# Tuning a helical minibinder against the archaeal protein D7H89_02295

The target was D7H89_02295, a small archaeal protein of the UPF0235 family. Its binding site ran across several strands and the loops around them, with an exposed phenylalanine at one end and a cluster of arginines and lysines at the other.

Target sequence: MPLASCIQTTFQEGVLLSIEVQPGASHTGIGTVNTWRSRLNVAVQANAERGLANRAVIDCFSHVLDLQKTSISIVAGHTSRKKTVRFENISEGDLLTLLKREAGEA

Starting binder sequence: SAEEILQLIIKIEEKWIGIVDILSEGEEAAAKKLGDPELENAFDKATLIARKIKNKIHKILMFKIKNN

This is the structural model for those sequences.
Amino acid sequence: MPLASCIQTTFQEGVLLSIEVQPGASHTGIGTVNTWRSRLNVAVQANAERGLANRAVIDCFSHVLDLQKTSISIVAGHTSRKKTVRFENISEGDLLTLLKREAGEA
Amino acid sequence: SAEEILQLIIKIEEKWIGIVDILSEGEEAAAKKLGDPELENAFDKATLIARKIKNKIHKILMFKIKNN
């Protein structure tokens, strides 16, 4: 499944999700999967400035998936629209299930 | 020991995540500072390859750990 290709397992606690951020959007939300890049599109209203976009991404996933902000972190791509997000305290299967409810596929 | 091997595997995984971070920095610079879409695409492809390699290594190591 295209969404599953965006998720990576780890030997540490948590799972990784590859995303691409669309800053300055009219609304914040989880979008469709970019199947070519294996990245989940995420729109945020915040400008592209690194600190604002990163915080907006964490807030978006926390709100949309009903997860604690402290369990969500940016681990790669801090200054890029193409980011890797770590979700702690959740299995790969559970994260995939939550994302399938919210995300569309292209 | 088994704990030492696991900590080495975790360290290797952290380095791989760092490599992806560096590649994303190169992609951003290619796109925004250089305006070079060919170089941008090369970094993006390198990132995809790195993710695939990491996933394959992860699967092999998980199999070995489970089967001792």
């Amino acid at each position: 499944m295209p969404l599953a290709s965006c998720i990576q397992t780890t030997f540490q606690e948590g799972v990784l999700l590859s995303i691409e951020v669309q800053p300055g959007a009219s609304h914040t939300g989880i979008g469709t999967v970019n199947t070519w890049r294996s990245r989940l599109n995420v729109a945020v209203q915040a400008n592209a400035e690194r600190g604002l976009a990163n915080r907006a991404v964490i807030d978006c996933f926390s709100h949309v998936l009903d997860l604690q902000k402290t369990s969500i972190s940016i681990v790669a791509g801090h200054t890029s629209r193409k980011k890797t997000v770590r979700f702690e305290n959740i299995s790969e299967g559970d994260l995939l299930t939550l994302l399938k409810r919210e995300a569309g596929e292209a | 020991s088994a704990e030492e091997i696991l900590q080495l595997i975790i360290k290797i995984e952290e380095k791989w995540i760092g490599i992806v971070d560096i590649l994303s920095e190169g992609e951003e610079a290619a796109a925004k500072k250089l305006g070079d879409p060919e170089l941008e695409n090369a970094f993006d492809k390198a990132t995809l390859i790195a993710r695939k390699i990491k996933n394959k290594i992860h699967k092999i190591l998980m199999f070995k750990i489970k089967n001792n």

The 68-residue binder laid two helices across this site. Helix 1 ran from target Phe11, past target Val75 and Ala76, toward target Lys82, while helix 2 returned by way of target Arg37 to Phe11. All structures, and the direction of every change in binding, were computational predictions that no measurement confirmed. Each mutant was made from the working design, meaning the best design so far, and was compared with it.

## Helix 1 and its neighbors along the site

The first mutant, Glu13Val, was computed to be strongly unfavorable. In helix 1 of the starting binder, Glu13 lay against target Thr10 and Phe11 and hydrogen-bonded to the Phe11 backbone. Valine is shorter and has no polar side-chain atoms, so it probably could not hold this loop in the same way, although the mutant could not be placed reliably on the target.

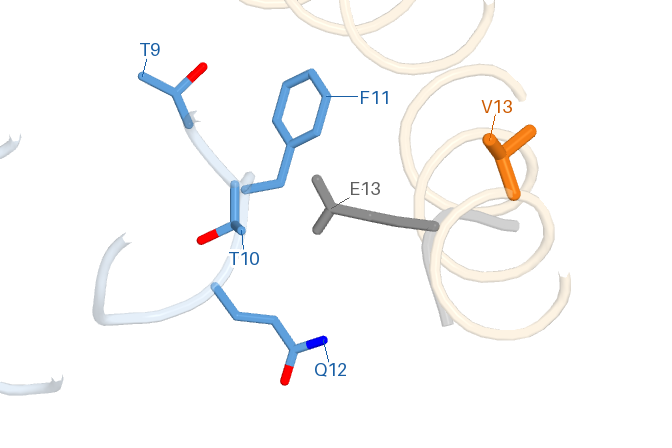
Glu13Val laid onto the earlier design's pose, with the old side chain gray, the new one orange, and target Thr9, Thr10, Phe11 and Gln12 blue. Throughout, dashed lines are the polar contacts of just the one model drawn; the text follows the consensus of the predictions, so the two can differ.

Val20Ala together with Glu40Asn was computed to be unfavorable. Binder Val20 in helix 1 had rested on target Ala76, while Glu40 in helix 2 only grazed target Arg81. Less hydrophobic bulk or the loss of a negative charge near the arginine could have been responsible, but no dependable model of the complex emerged.

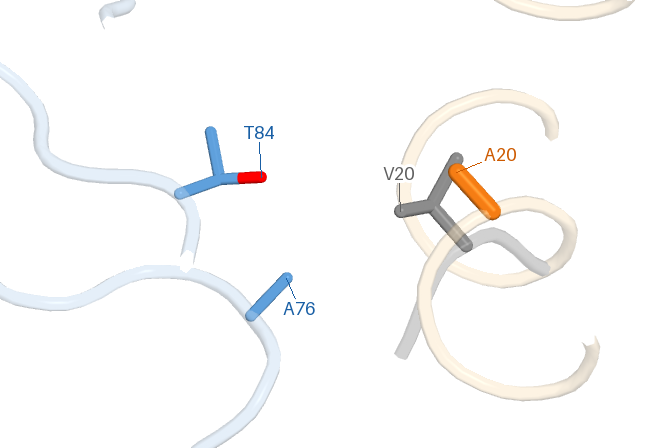
Val20Ala beside target Ala76 and Thr84.

The Trp16Tyr edit was computed to be favorable and entered the working design. The tryptophan in helix 1 had found no lasting partner, whereas tyrosine hydrogen-bonded to target Gln8, suggesting that its ring held the hydroxyl at a suitable distance from the amide. Elsewhere, binder Ser24 gained a hydrogen bond to the backbone of target Lys82, and helix 2 lost hydrogen bonds to target Arg37 and Thr9.

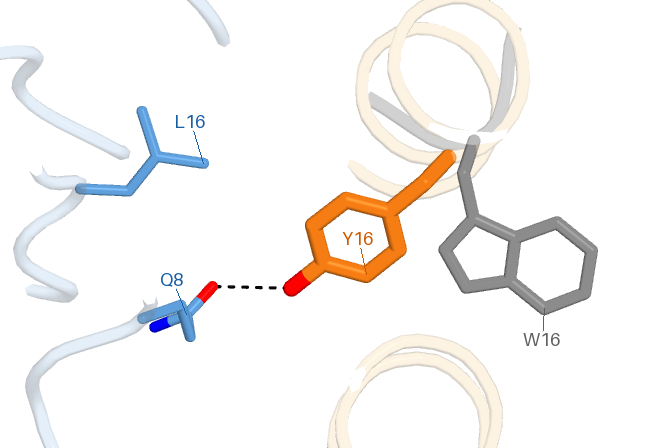
Trp16Tyr with target Gln8 and Leu16.

Combining Glu13Val with His58Gln gave a mutant computed to be strongly unfavorable. Binder Glu13 and His58 had met target Phe11 from helix 1 and helix 2 respectively, and the placement of their replacements was uncertain. Since Glu13Val had already done comparable harm alone, the result said little about glutamine at position 58.

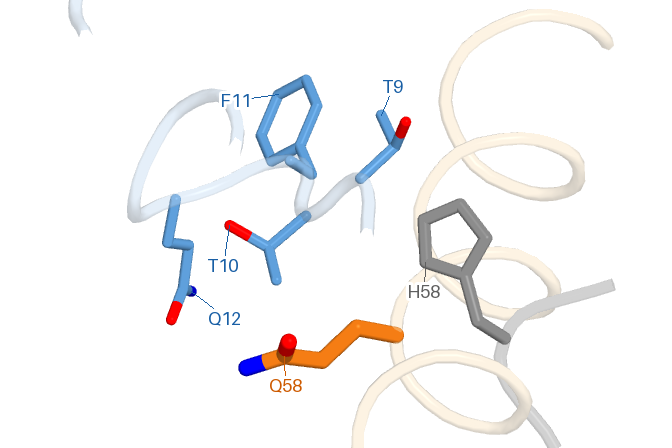
His58Gln next to the target loop from Thr9 to Gln12.

The next mutant carried Ile10Val and Tyr16Ser and was computed to be unfavorable. Both edits shortened helix 1 side chains: Ile10 had leaned on target Gln12, and Tyr16 had bonded to target Gln8. Serine keeps a hydroxyl but probably lacks the reach of tyrosine. With paired edits and no trustworthy bound structure, however, neither could be singled out.

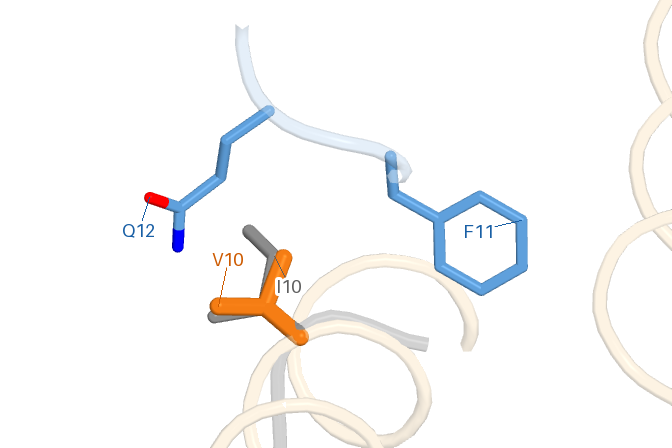
Ile10Val near target Phe11 and Gln12.

## Helix 2 and the target's Gln8 and Arg37 loops

Leu48Glu and Lys54Tyr, made together, were computed to be favorable, and both were carried forward. Binder Leu48 had skimmed target Trp36, Arg37 and Ser38, and the glutamate made only slight contact with Arg37. At position 54, tyrosine gave up the lysine's hydrogen bond to the backbone of target Thr9 and sat loosely along target Gln8 to Thr10.

These local contacts did not explain the gain. Farther away, binder Tyr16 and Val20 settled against target Gln8 and Ala76, binder Ser24 moved its hydrogen bond from the backbone of target Lys82 to that of Gly77, and binder Glu28 lost its packing with target Ser80.

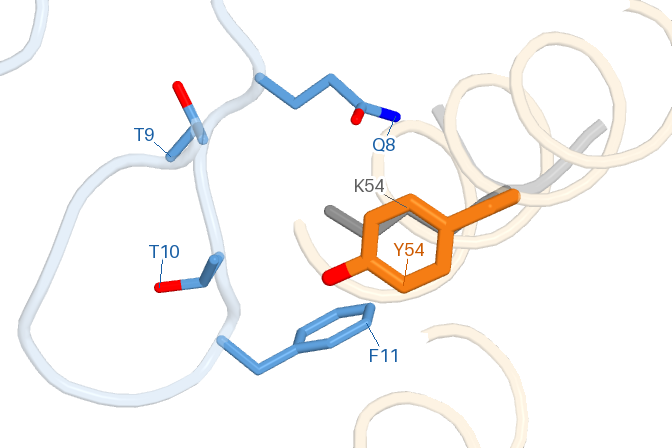
Lys54Tyr alongside target Gln8, Thr9, Thr10 and Phe11.

Asn55Ser was computed to be unfavorable. Binder Asn55 had both hydrogen-bonded to target Gln8 and nestled against it, and the smaller serine kept only the bond. The backbone of binder Arg51 gained a bond to Gln8, but binder Ser24 lost its bond to target Gly77 and binder Asp44 its packing with target Lys82. A hydrogen bond alone apparently did not replace the asparagine's close fit.

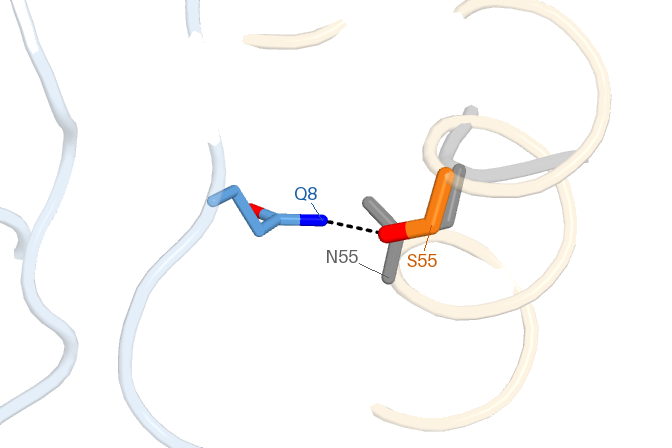
Asn55Ser with target Gln8.

At the same position, Asn55His was computed to be strongly unfavorable. Histidine made no stable contact with the target, and binder Tyr16 also stopped packing against target Gln8. Read together, the two mutants suggested a narrow size preference, with serine too small to pack and the histidine ring too bulky or poorly oriented to engage the glutamine.

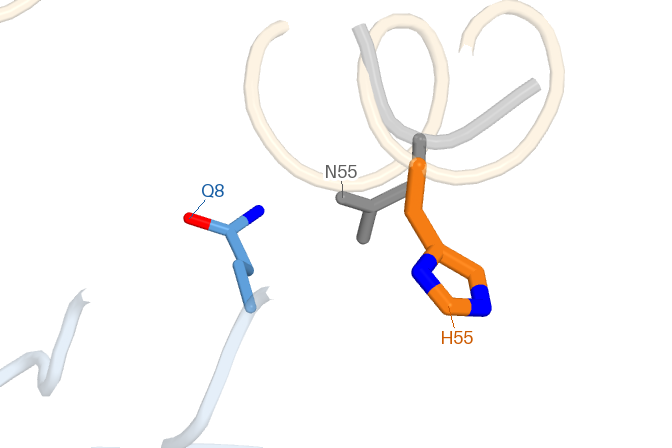
Asn55His with target Gln8.

For Asn41Trp with Arg51Leu, the computed effect was strongly unfavorable. Binder Asn41 had only brushed target Arg37, but Arg51 had hydrogen-bonded to target Ser18 and to the backbone of target Arg37 and Ser38. Leucine cannot supply the donors of a guanidinium group, which offered a plausible explanation. The bulky tryptophan may also have interfered, and the mutant had no reliable binding orientation to settle the matter.

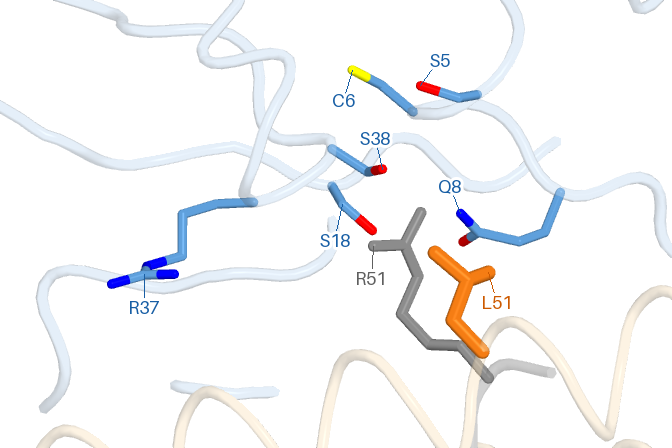
Arg51Leu among target Ser5, Cys6, Gln8, Ser18, Arg37 and Ser38.

## Around target Phe11 and the arginines across the site

Ile9Gly was computed to be strongly favorable and became part of the working design. Binder Ile9 in helix 1 had pressed against target Phe11, which glycine scarcely reached. Meanwhile, binder Glu13 gained a salt bridge with target Arg86, and binder His58 gained a hydrogen bond to the backbone of target Thr10, though binder Asp44 lost packing with target Lys82. Glycine usually costs a helix some stability, but removing the branched side chain may have let its neighbors sit better against the target.

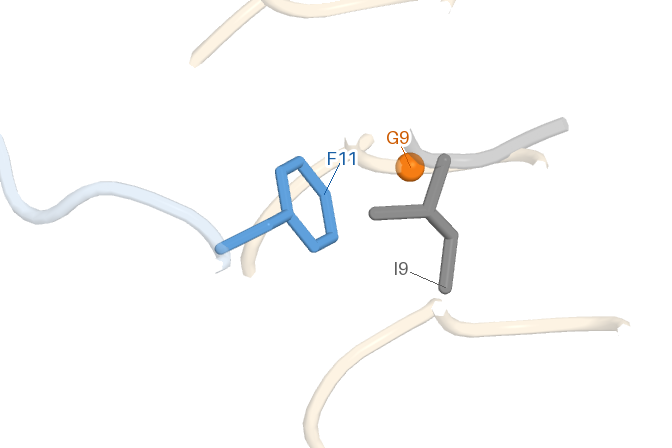
Ile9Gly beside target Phe11.

The Ala31His mutant was computed to be about neutral and was not kept. Binder Ala31 in helix 1 had no consistent target contact, and histidine just reached target Arg81. Binder Arg51 also gained packing with target Gln8, but these additions were apparently too slight to matter.

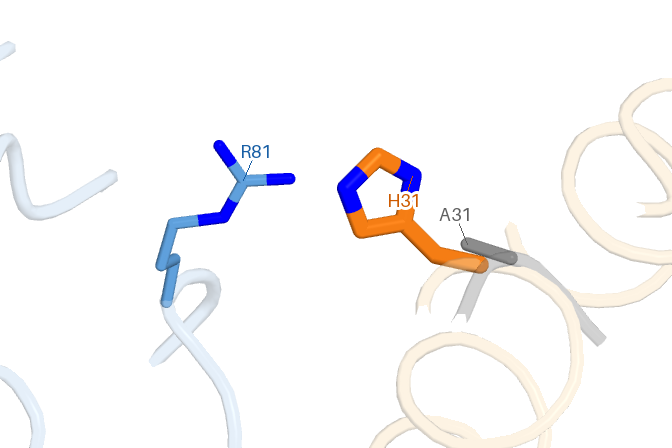
Ala31His near target Arg81.

Pairing Asp21Leu with His58Ile was computed to be strongly unfavorable. Binder Asp21 in helix 1 had lain against target Ala76 and hydrogen-bonded to the backbone of target Gly77, whereas leucine only grazed Val75 and Ala76. Isoleucine at position 58 still touched target Thr9 and Phe11 but lost the histidine's hydrogen bonds to Thr9 and Thr10. Contacts elsewhere shifted in both directions. Each edit replaced a hydrogen-bonding group with hydrocarbon, so either or both could have caused the drop.

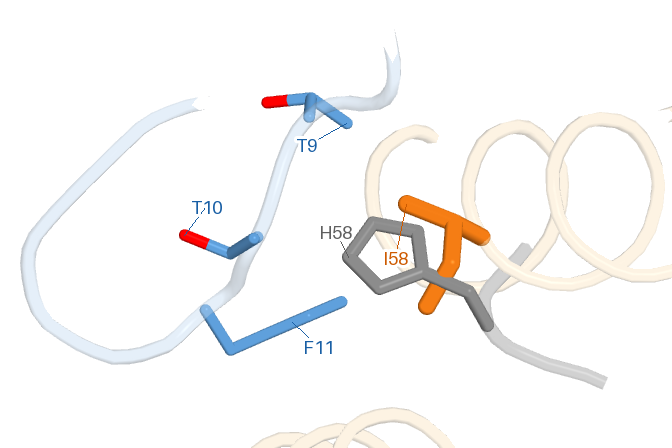
His58Ile with target Thr9, Thr10 and Phe11.

When Ala31His was combined with Glu48Leu, the result was computed to be favorable, and the working design took both edits. Binder His31 now packed against target Arg81, and the restored Leu48 sat against target Arg37 more closely than glutamate had, while binder Val20 eased off target Ala76. An arginine offers methylene groups and a flat face as well as a charge, so an uncharged partner can suit it. Because Ala31His alone had been neutral, the gain probably depended on Leu48, by itself or in concert with His31.

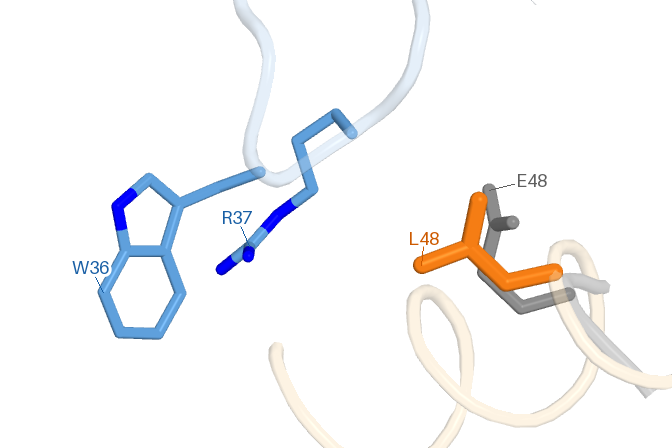
Glu48Leu next to target Trp36 and Arg37.

The computed effect of Tyr54Thr was unfavorable. By this stage binder Tyr54 lay against target Phe11, and threonine had no persistent contact at all. New packing of binder Glu13 with target Phe11 and of binder Arg51 with target Gln8 did not compensate. The long aromatic side chain seemed better able to span the gap from helix 2 to the loop.

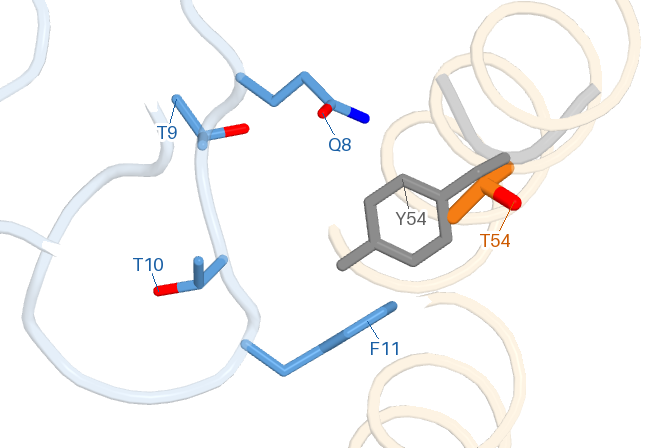
Tyr54Thr facing the target loop from Gln8 to Phe11.

## The middle of helix 1 and the strands at target Ala76 and Thr84

Val20Leu was computed to make little difference, so valine stayed. Binder Val20 had been in light contact with target Ala76 and Thr84, and the longer leucine packed against Thr84. Binder Arg51 gained contacts with target Gln8, but binder His31 lost its packing with target Arg81, so the gains and losses may have cancelled.

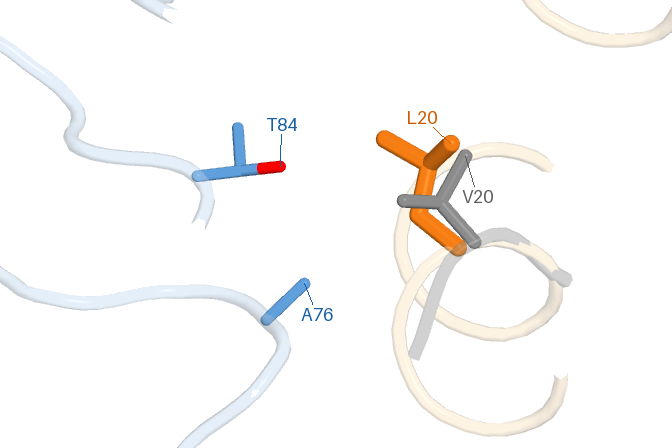
Val20Leu with target Ala76 and Thr84.

Ser24Gln, computed to be favorable, was carried forward. Binder Ser24 had by now only fleeting contact with target Gly77, Ser80 and Lys82. Glutamine hydrogen-bonded to target Arg39, Thr84 and the Lys82 backbone and lay along target Lys82 and Lys83, while its own backbone bonded to target Ser80. Its longer side chain, tipped with an amide that both donates and accepts, probably reached partners that serine could not.

Next door, binder Glu25 gained packing with target Gly77 and hydrogen bonds to the backbone of target His78 and Thr79. Together these contacts appeared to outweigh the lost salt bridge between binder Asp44 and target Lys82.

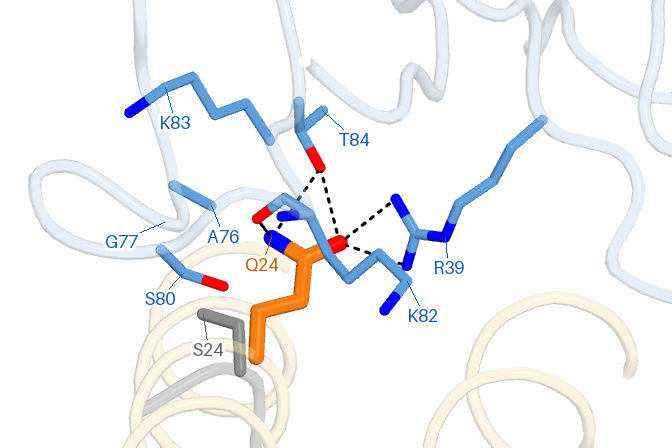
Ser24Gln among target Arg39, Gly77, Ser80, Lys82, Lys83 and Thr84.

## The flanks at target Phe11 and Lys82

Leu61Gln was computed to be roughly neutral and was left out. At this helix 2 position, glutamine rested against target Phe11 as leucine had. Its methylene groups presumably offered the ring enough surface despite the polar tip.

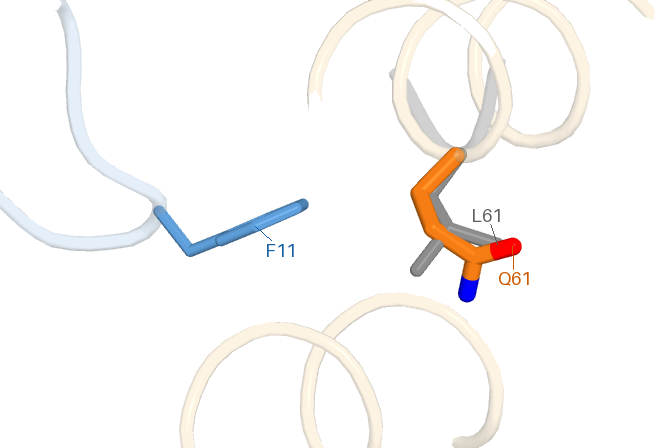
Leu61Gln beside target Phe11.

A mutant with Glu27Ser and His58Tyr was computed to be about level with the working design, which stayed unchanged. Binder Ser27 kept a hydrogen bond to target Lys82 in place of the glutamate's packing and salt bridge, while binder Glu40 and Asp44 formed salt bridges with that lysine. Binder Tyr58 preserved the packing along target Thr9 to Phe11 without the histidine's hydrogen bonds. Nearby acids may have covered for Glu27, and one ring for another, although opposing effects of the two edits could not be excluded.

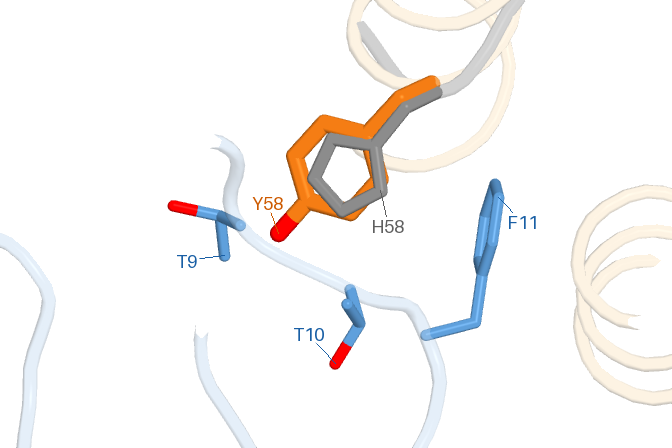
His58Tyr against target Thr9, Thr10 and Phe11.

## The whole interface

The best design overall was the working design that emerged from Ser24Gln. It differed from the start by Ile9Gly, Trp16Tyr, Ser24Gln, Ala31His and Lys54Tyr, with position 48 back at leucine. Its binding was computed to be far more favorable than that of the starting binder, and its interface was predicted with confidence.

Final binder sequence: SAEEILQLGIKIEEKYIGIVDILQEGEEAAHKKLGDPELENAFDKATLIARKIYNKIHKILMFKIKNN

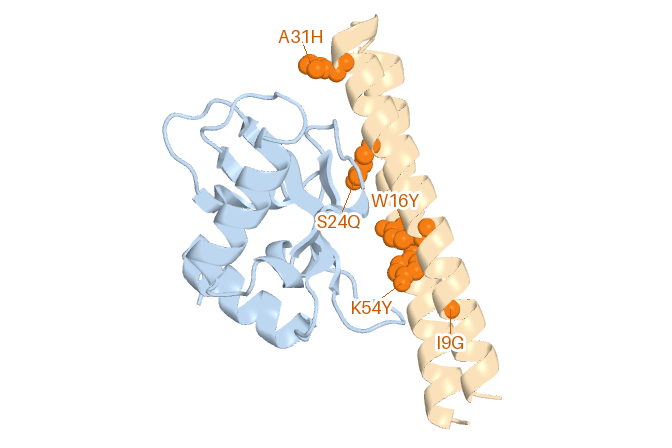
The whole final complex, with the target pale blue, the binder pale orange and the side chains that differ from the start as orange spheres.

Around target Phe11, the predictions favored packing from binder Leu6, Tyr54, His58, Leu61 and Met62, with glycine rather than isoleucine at position 9. They also favored glutamate at binder position 13, which bonded to the loop's backbone and paired with target Arg86. Target Gln8 was best served by polar groups of suitable reach, namely tyrosine at binder position 16 and asparagine at 55.

Toward the basic end of the site, the predictions favored glutamine at binder position 24, along with the combination of Leu48 and His31 against target Arg37 and Arg81. Binder Glu27, Glu28 and Asp44 supplied complementary charges. Binder Asp21 and Arg51 bonded to the target backbone and looked worth keeping, although each was changed only alongside another edit.

The edits to avoid, by these predictions, were valine at binder position 13, threonine at 54, and serine or histidine at 55. More broadly, every mutant that replaced a hydrogen-bonding side chain with an aliphatic one was computed to be strongly unfavorable. There was more latitude at binder positions 20 and 61, where leucine and glutamine respectively left predicted binding about the same.